Target: Ferrous iron transport protein A, from Bacillota.

Target sequence: MGRLRKRKGNAVAAEHKSLADSHVGDRGQISGFSTYEPKKIRKLMSLGIYPGLLIRLLQVFPAYVFQVGFTQFAVDREIAQEIQVTLTADRP

Starting nanobody: QVQLQESGGGLVQAGGSLRLSCAASGRTSSIGVMGWFRQAPGKEREFVAAVIWSSGLTYYADSVKGRFTISRDNAKNTVFLQMNSLKPEDTAVYYCAGEDVDIIRLGAGLYEYWGKGTQVTVSS

This is the structural model for those sequences.
């Protein structure tokens, strides 16, 4: 499916990507998970990682560190690739 | 069902070293993360260090970086915490914790598996 075309000007349309493809400082909302394993999805949600919640990427090396609400998590790239996000902040 | 057993705690002078061990038994094939928390008297339980089992990725609290090293022995389902340059503020009960998913939660919370804890006391 195609993504929205970028319009001329200073504004950028909302970006849909995995957390692993985001940059430190990026903020957005969790839009979903790319895994199909119901057990893994339930576990993510039990840890407080839900679609619709705000997420901020804090670090990418040596671990992906991100914040949801008041809780921080550290994961490898595989898990970060499974968290889908819609970026909402202006990027400099 | 997984059981975790800590060992290696004790009394040590500041500047000294200790090595903690945590052996996992039971249905250990489901473990995705193992690590360490600590709790000092009157304080909340805090994250110390953890390792993602499949990848070997480690993560440390800022207060212990450069002094503590987490490692694992895959053959024995055991993690170790080598604690060097110990300070009186490291005095705490150290708890081993485990989680079935490959996600390290940095705040205190409900990990699925906990050991009973081992006391570490660092005297000046």
């Amino acid at each position: 499916m195609g993504r929205l075309r970028k319009r001329k000007g200073n504004a950028v349309a909302a970006e849909h990507k995995s957390l692993a493809d985001s940059h430190v400082g990026d903020r957005g909302q969790i839009s979903g998970f790319s895994t199909y394993e119901p057990k893994k999805i339930r576990k993510l949600m039990s840890l407080g990682i839900y679609p619709g919640l705000l997420i901020r990427l804090l670090q990418v090396f040596p671990a992906y560190v991100f914040q949801v609400g008041f809780t921080q998590f550290a994961v490898d790239r595989e898990i970060a690739q499974e968290i889908q996000v819609t970026l909402t902040a202006d990027r400099p | 069902q997984v059981q975790l057993q800590e060992s290696g705690g004790g009394l040590v002078q500041a500047g000294g070293s200790l090595r903690l061990s945590c052996a996992a038994s039971g249905r250990t094939s489901s473990i995705g993360v193992m690590g360490w928390f600590r709790q000092a008297p009157g304080k909340e339980r805090e994250f110390v260090a953890a390792v993602i089992w499949s990848s070997g990725l480690t993560y440390y609290a800022d207060s212990v970086k450069g002094r503590f090293t987490i490692s694992r022995d895959n053959a024995k389902n055991t993690v170790f915490l080598q604690m060097n340059s110990l300070k009186p503020e490291d005095t705490a009960v150290y708890y081993c914790a485990g989680e079935d998913v490959d996600i390290i939660r940095l705040g205190a919370g409900l990990y699925e598996y906990w050991g009973k804890g081992t006391q570490v006391t660092v005297s000046s």

Everything below, structures and outcomes alike, is a model's computed opinion of the interface; nothing has been measured in a lab. Residues are numbered sequentially along each chain, not by an antibody scheme. Each mutant is compared with the baseline, meaning the best design so far.

## S54R/G107N

Would S54R in CDR2 plus G107N in CDR3 help or hurt the interaction with the target?

Prediction: Help. The mutant is plainly better, and both changes join the baseline. Gly107 only grazes the target's Gln72. Asn107 packs against Thr71, and its side chain hydrogen-bonds to the backbone of Gln72. Binder Arg105 also reaches the target's Leu47. Position 54 has no steady contact before or after. A polar side chain where glycine had none may explain part of the gain, but the two changes were not separated.

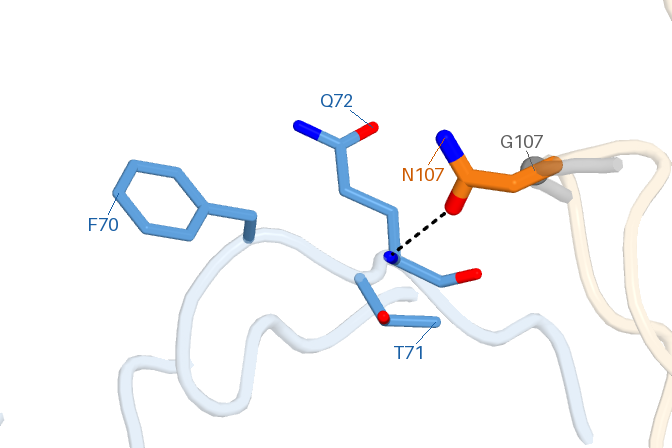
G107N in close-up, with the old side chain gray, the new one orange and target residues Phe70, Thr71 and Gln72 blue. The close-ups each come from a single predicted structure, whose polar contacts are dashed; the text follows the consensus of the predictions, so the two can differ.

## E99F/D100G/D102A/I104L

Up, down, or flat: how does this CDR3 variant affect binding?

Prediction: Down, by a lot, so the baseline stands. There, Glu99 lies close to the target's Lys43 and Leu47, Asp100 forms a salt bridge with Lys43, and Asp102 packs against Ile79. Ile104 packs on Ala74 and pairs with it backbone to backbone. For the mutant, the model cannot settle on a binding pose. Losing three acidic residues near a lysine is a likely factor, though the four changes can't be told apart.

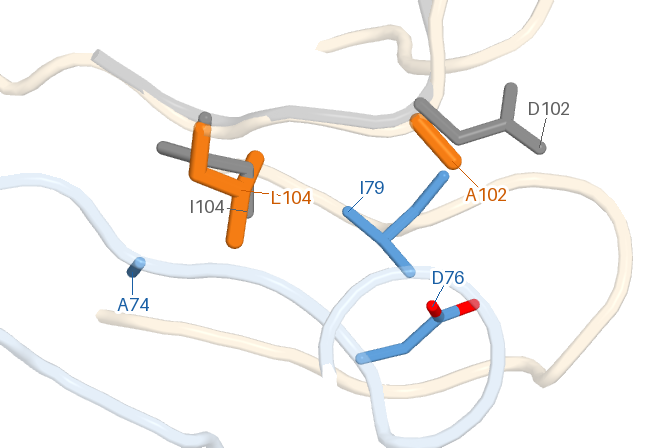
I104L and D102A beside target residues Ala74, Asp76 and Ile79.

## L57W/R105K

What do L57W in CDR2 and R105K in CDR3 do to the binder's affinity for the target?

Prediction: Lower it, sharply; neither change is kept. Leu57 packs on the target's Ala63 and Asp76, and Trp57 touches those plus Ala74 and Val75. Lys105 keeps Leu47 and Phe73 but loses Thr71, and binder Ser55 gives up its hydrogen bond to Asp76. More contact at 57 evidently doesn't rescue the mutant. The bulk of tryptophan may disturb its surroundings, but the contacts don't settle it.

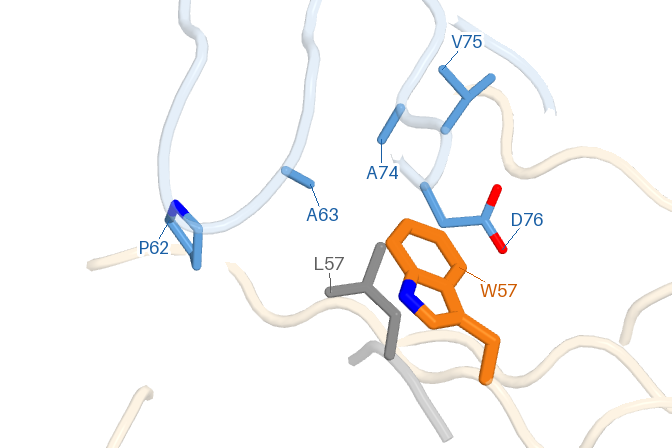
L57W beside target residues Pro62, Ala63, Ala74, Val75 and Asp76.

## S55D/D102L/I103T

Would S55D in CDR2 with D102L and I103T in CDR3 help or hurt?

Prediction: Hurt, badly. The baseline is unchanged. In it, Ser55 hydrogen-bonds to the target's Asp76, Asp102 packs on Ile79, and Ile103 sits among Leu44, Leu47, Phe73, Val75 and Ile79. The mutant gets no reliable pose. Two of the changes look costly on simple chemistry: Asp55 would bring a negative charge towards Asp76, and Thr103 is smaller and more polar than the greasy pocket around it suggests.

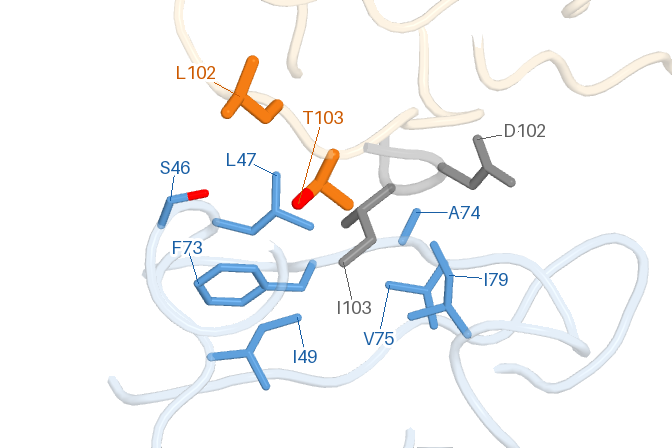
I103T and D102L beside target residues Ser46, Leu47, Ile49, Phe73, Ala74, Val75 and Ile79.

## L57I/L106Y

Up, down, or flat: how does L57I in CDR2 with L106Y in CDR3 affect binding?

Prediction: Down, and far down; the baseline holds. Leu57 packs on the target's Ala63 and Asp76. Leu106 packs on Gln72 and Ala74, while its backbone hydrogen-bonds with the backbone of Gln72. With both replaced, the model finds no pose it trusts. L57I is a mild swap, whereas tyrosine is much larger than leucine, so size at 106 is one possible cause. The pair leaves that unproven.

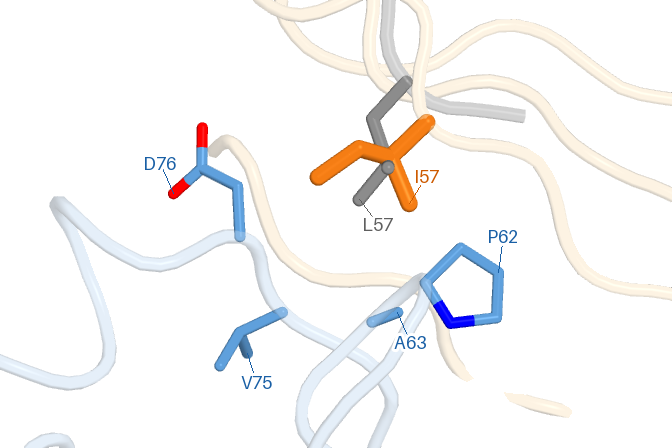
L57I beside target residues Pro62, Ala63, Val75 and Asp76.

## S55A/Y59W/D102N

What do S55A and Y59W in CDR2, with D102N in CDR3, do to the binder's affinity?

Prediction: Lower it greatly, so none is carried forward. Baseline Ser55 hydrogen-bonds to the target's Asp76, Tyr59 packs on Val65 and Ala74, and Asp102 packs on Ile79. The mutant has no dependable pose. Ala55 cannot make the side-chain hydrogen bond that serine makes, which may contribute; the effects of the other two changes can't be separated from it.

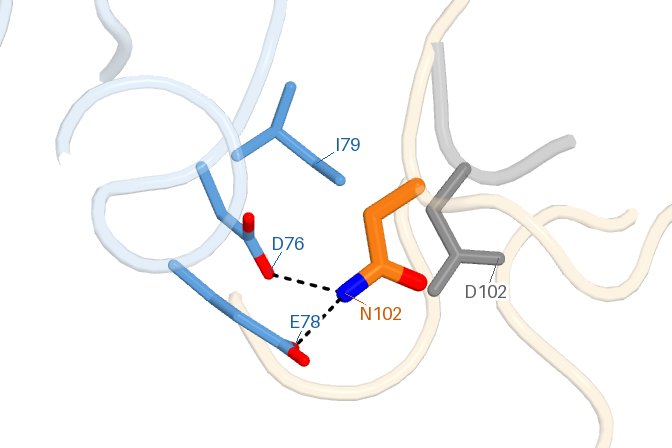
D102N beside target residues Asp76, Glu78 and Ile79.

## S55R/L57S/I104N

Would S55R and L57S in CDR2, with I104N in CDR3, help or hurt the interaction?

Prediction: Hurt, severely; the baseline stays. This time the model does offer a pose, but a different one. Arg55 and Ser57 have no steady contact, so the links to the target's Asp76 and Ala63 are gone. Asn104 still packs on Ala74, with a side-chain hydrogen bond to its backbone replacing the backbone pairing Ile104 had. Small, polar Ser57 is a poor stand-in for leucine's packing, a plausible part of the loss.

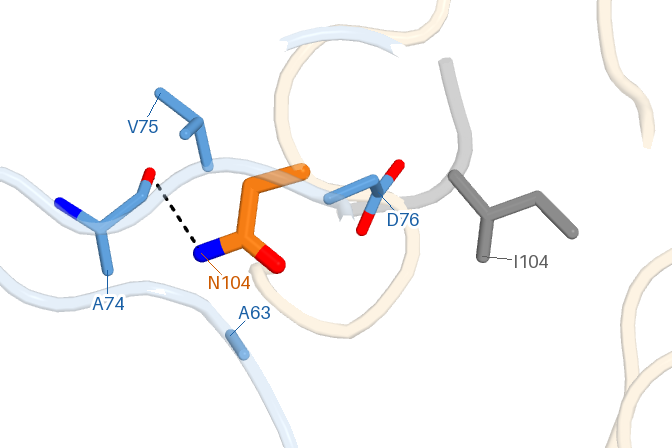
I104N, with the old binder laid onto the new pose, beside target residues Ala63, Ala74, Val75 and Asp76.

## S55D/V101T/D102Q/L106K

Up, down, or flat: how does this four-change variant, one in CDR2 and three in CDR3, affect binding?

Prediction: Down, again by a wide margin, leaving the baseline as it was. The residues replaced are Ser55, bonded to the target's Asp76; Val101, packed on Lys43 and Leu47; Asp102, on Ile79; and Leu106, on Gln72 and Ala74. No pose holds up for the mutant. Asp55 again puts like charge near Asp76, a likely handicap but not one isolated here.

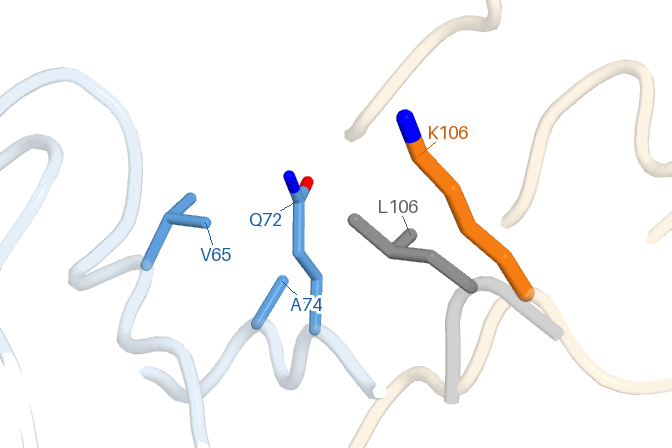
L106K beside target residues Val65, Gln72 and Ala74.

## L57E/V101P/I103R

What do L57E in CDR2 and V101P/I103R in CDR3 do to the binder's affinity?

Prediction: Lower it, drastically; the baseline is untouched. All three replaced residues are hydrophobic and in contact: Leu57 with the target's Ala63 and Asp76, Val101 with Lys43 and Leu47, and Ile103 with Leu44, Leu47, Phe73, Val75 and Ile79. The model has no confidence in any placement of the mutant. Charge at 103, amid so many greasy neighbors, is probably unwelcome.

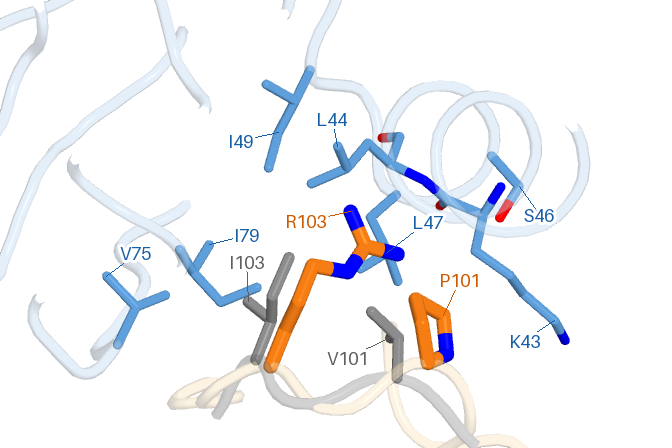
I103R and V101P, laid onto the earlier design's pose, beside target residues Lys43, Leu44, Ser46, Leu47, Ile49, Val75 and Ile79.

## Y59E/I103D/I104V/L106F

Would Y59E in CDR2 with I103D, I104V and L106F in CDR3 help or hurt?

Prediction: Hurt, heavily, and the baseline remains. Tyr59 packs on the target's Val65 and Ala74, Ile103 fills the hydrophobic patch around Phe73, and Ile104 and Leu106 pair by backbone with Ala74 and Gln72. The mutant's pose can't be trusted. Two new acids facing nonpolar residues are the likeliest trouble; I104V is gentle by comparison, but nothing here tests it alone.

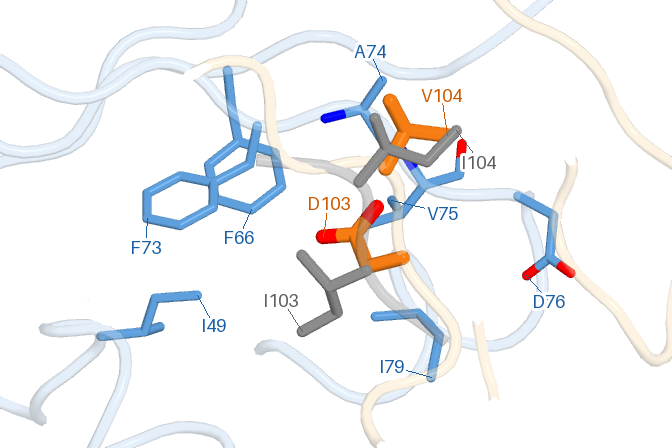
I103D and I104V, laid onto the earlier design's pose, beside target residues Ile49, Phe66, Phe73, Ala74, Val75, Asp76 and Ile79.

## W53L/R105N/L110G

Up, down, or flat: how does W53L in CDR2 with R105N and L110G in CDR3 affect binding?

Prediction: Up, plainly, and all three changes enter the baseline. The contacts don't explain why. Arg105 packed on the target's Leu47, Thr71 and Phe73; Asn105 keeps only Phe73. Asn107 loses its hydrogen bond to the backbone of Gln72. Position 53 has no steady contact either way, and Gly110 merely brushes Leu47.

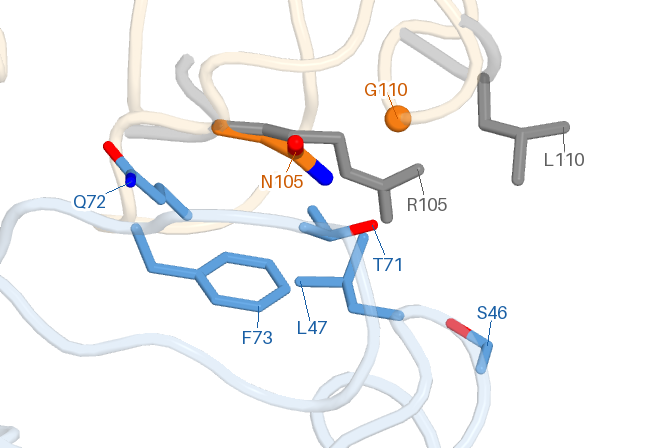
R105N and L110G beside target residues Ser46, Leu47, Thr71, Gln72 and Phe73.

## R54Y/I104W/G110K

What do R54Y in CDR2 and I104W/G110K in CDR3 do to the binder's affinity?

Prediction: Lower it, by a large amount; the baseline keeps its residues. There, Arg54 forms a salt bridge with the target's Glu78, Ile104 packs on and pairs with Ala74, and Gly110 lightly touches Leu47. The mutant has no convincing pose. Tyr54 cannot replace arginine's positive charge, one reasonable contributor among three changes.

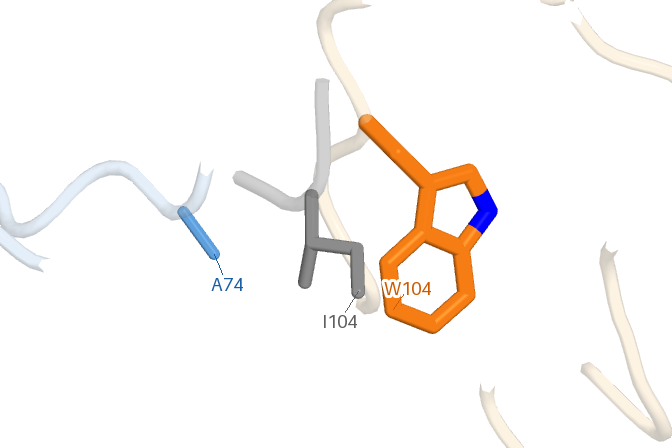
I104W beside target residue Ala74.

## V33T/E99L/I103V/N105R

Would V33T in CDR1 with E99L, I103V and N105R in CDR3 help or hurt?

Prediction: Help, plainly; all four changes become the baseline. Glu99 trades its salt bridge with the target's Lys43 for Leu99 packing on Leu47. Val103 keeps Leu47, Phe73 and Val75 but drops Ile79. Arg105 gains hydrogen bonds to Thr71 and the backbone of Leu47, and packs on Leu47, Thr71 and Phe73. Thr33 makes no steady contact. Arginine's longer, polar side chain may account for some of the gain.

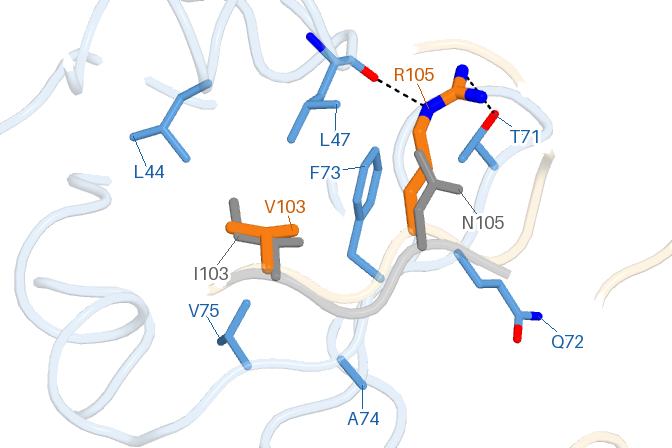
I103V and N105R beside target residues Leu44, Leu47, Thr71, Gln72, Phe73, Ala74 and Val75.

## Y59A/L99W/V101W

Up, down, or flat: how does Y59A in CDR2 with L99W and V101W in CDR3 affect binding?

Prediction: Down, steeply, so the baseline stays. Ala59 hardly meets the target's Ala74, where Tyr59 packed on it and Val65. Trp99 still packs on Leu47, and Trp101 adds Leu44 and Leu47 to Lys43. Elsewhere, Ser55 loses Asp76, Val103 loses Phe73, and Arg105 loses its bond to Leu47's backbone. The bulky tryptophans may displace better contacts.

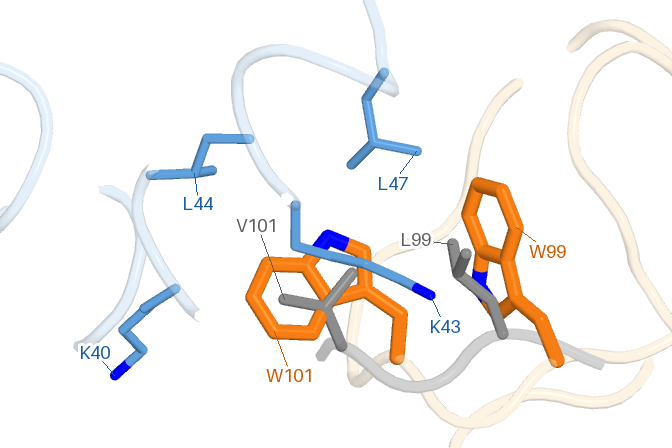
V101W and L99W beside target residues Lys40, Lys43, Leu44 and Leu47.

## L57M/V103W/E112D

What do L57M in CDR2 and V103W/E112D in CDR3 do to the binder's affinity?

Prediction: Nothing meaningful; affinity holds steady, and the baseline is kept. Met57 adds the target's Ala74 to Ala63, Val75 and Asp76. Trp103 touches a broad nonpolar group including Leu44, Phe66, Phe73 and Ile83, but no longer Leu47. Asp112 preserves the salt bridge with Lys43. Binder Arg105 loses Leu47, so gains and losses may simply offset.

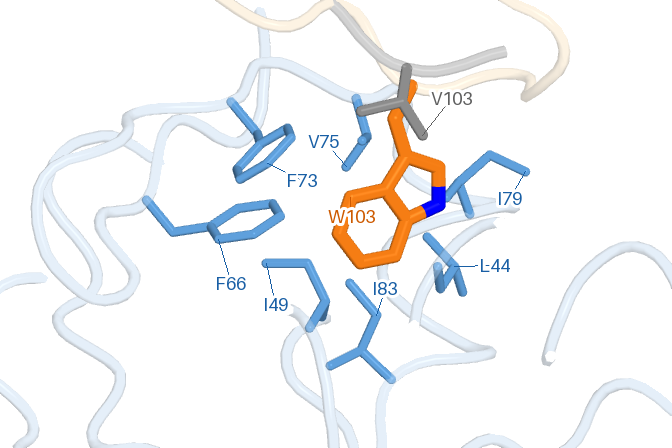
V103W beside target residues Leu44, Ile49, Phe66, Phe73, Val75, Ile79 and Ile83.

## I52L/V101E/D102N/I104Q

Would I52L in CDR2 with V101E, D102N and I104Q in CDR3 help or hurt?

Prediction: Hurt, very much; the baseline is retained. In it, Ile52 packs on the target's Val75, Val101 on Lys43, and Ile104 on Ala74. Asp102 sits near Glu78, a like-charge pairing that D102N should ease, yet the mutant yields no credible pose. Polar Gln104 is a weaker match for Ala74 than isoleucine, which may matter.

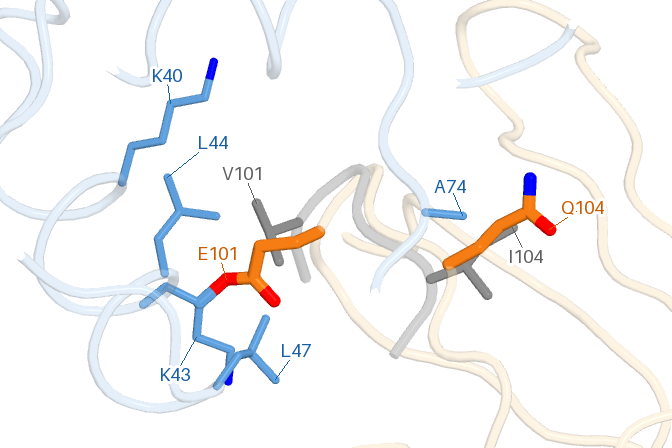
V101E and I104Q beside target residues Lys40, Lys43, Leu44, Leu47 and Ala74.

## L57Q/R105Y/L106I/N107G

Up, down, or flat: how does L57Q in CDR2 with R105Y, L106I and N107G in CDR3 affect binding?

Prediction: Down, far down, and the baseline stands. Leu57 packs on the target's Ala63, Val75 and Asp76; Arg105 bonds to Thr71 and Leu47's backbone; Leu106 pairs with Gln72; Asn107 lightly touches Phe70, Thr71 and Gln72. The model can't place the mutant with confidence. Tyr105 lacks arginine's charge and Gln57 is polar, both possible costs.

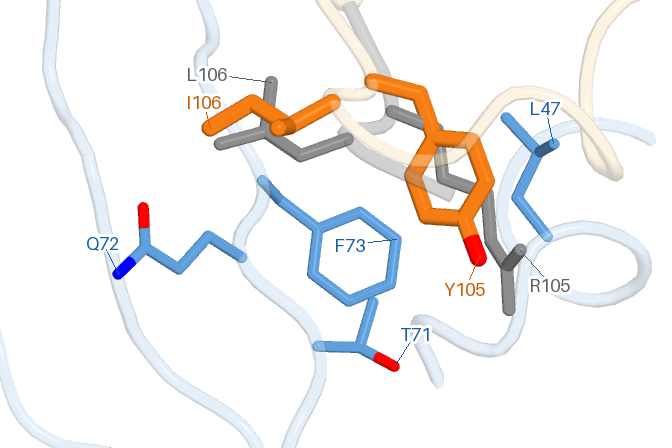
R105Y and L106I beside target residues Leu47, Thr71, Gln72 and Phe73.

## What this target wants

The best design overall is the baseline set by V33T/E99L/I103V/N105R, predicted to be far better than the start. It also carries S54R, G107N, W53L and L110G; position 105 is back to its original arginine.

Final design: QVQLQESGGGLVQAGGSLRLSCAASGRTSSIGTMGWFRQAPGKEREFVAAVILRSGLTYYADSVKGRFTISRDNAKNTVFLQMNSLKPEDTAVYYCAGLDVDVIRLNAGGYEYWGKGTQVTVSS

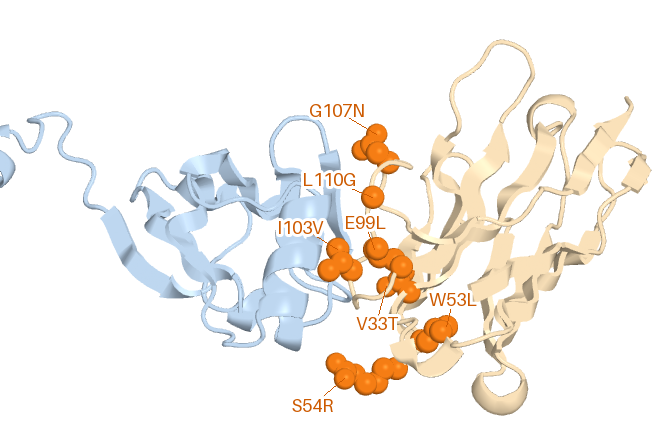
The whole final complex, target pale blue and binder pale orange, with side chains that differ from the start as orange spheres.

The predictions favor a hydrophobic core at CDR3 position 103, facing the target's Leu47, Phe73 and Val75. Ile, Val and Trp all appear in workable designs there, while Thr, Arg and Asp appear only in failures. Beside it, Ile104 and Leu106 pair by backbone with Ala74 and Gln72, and every mutant that alters either one falls, always alongside other changes. Leave them alone.

In CDR2, the predictions favor Leu or Met at 57, Tyr at 59, and Ser at 55 to hydrogen-bond Asp76; avoid an acid at 55. Arg54 suits Glu78. Near Lys43, an acid at 112 fits, whereas 99 does well as Leu and 101 is best left as Val.

Some lessons stay loose. Arg105 makes the richest contacts, yet Asn105 came in with an improvement too. Asp102 sits near like charge, yet every mutant replacing it falls. And more contact is no guarantee: added tryptophans brought losses or, at best, no change. Most changes were tested in company, so single-change mutants would be the natural next check.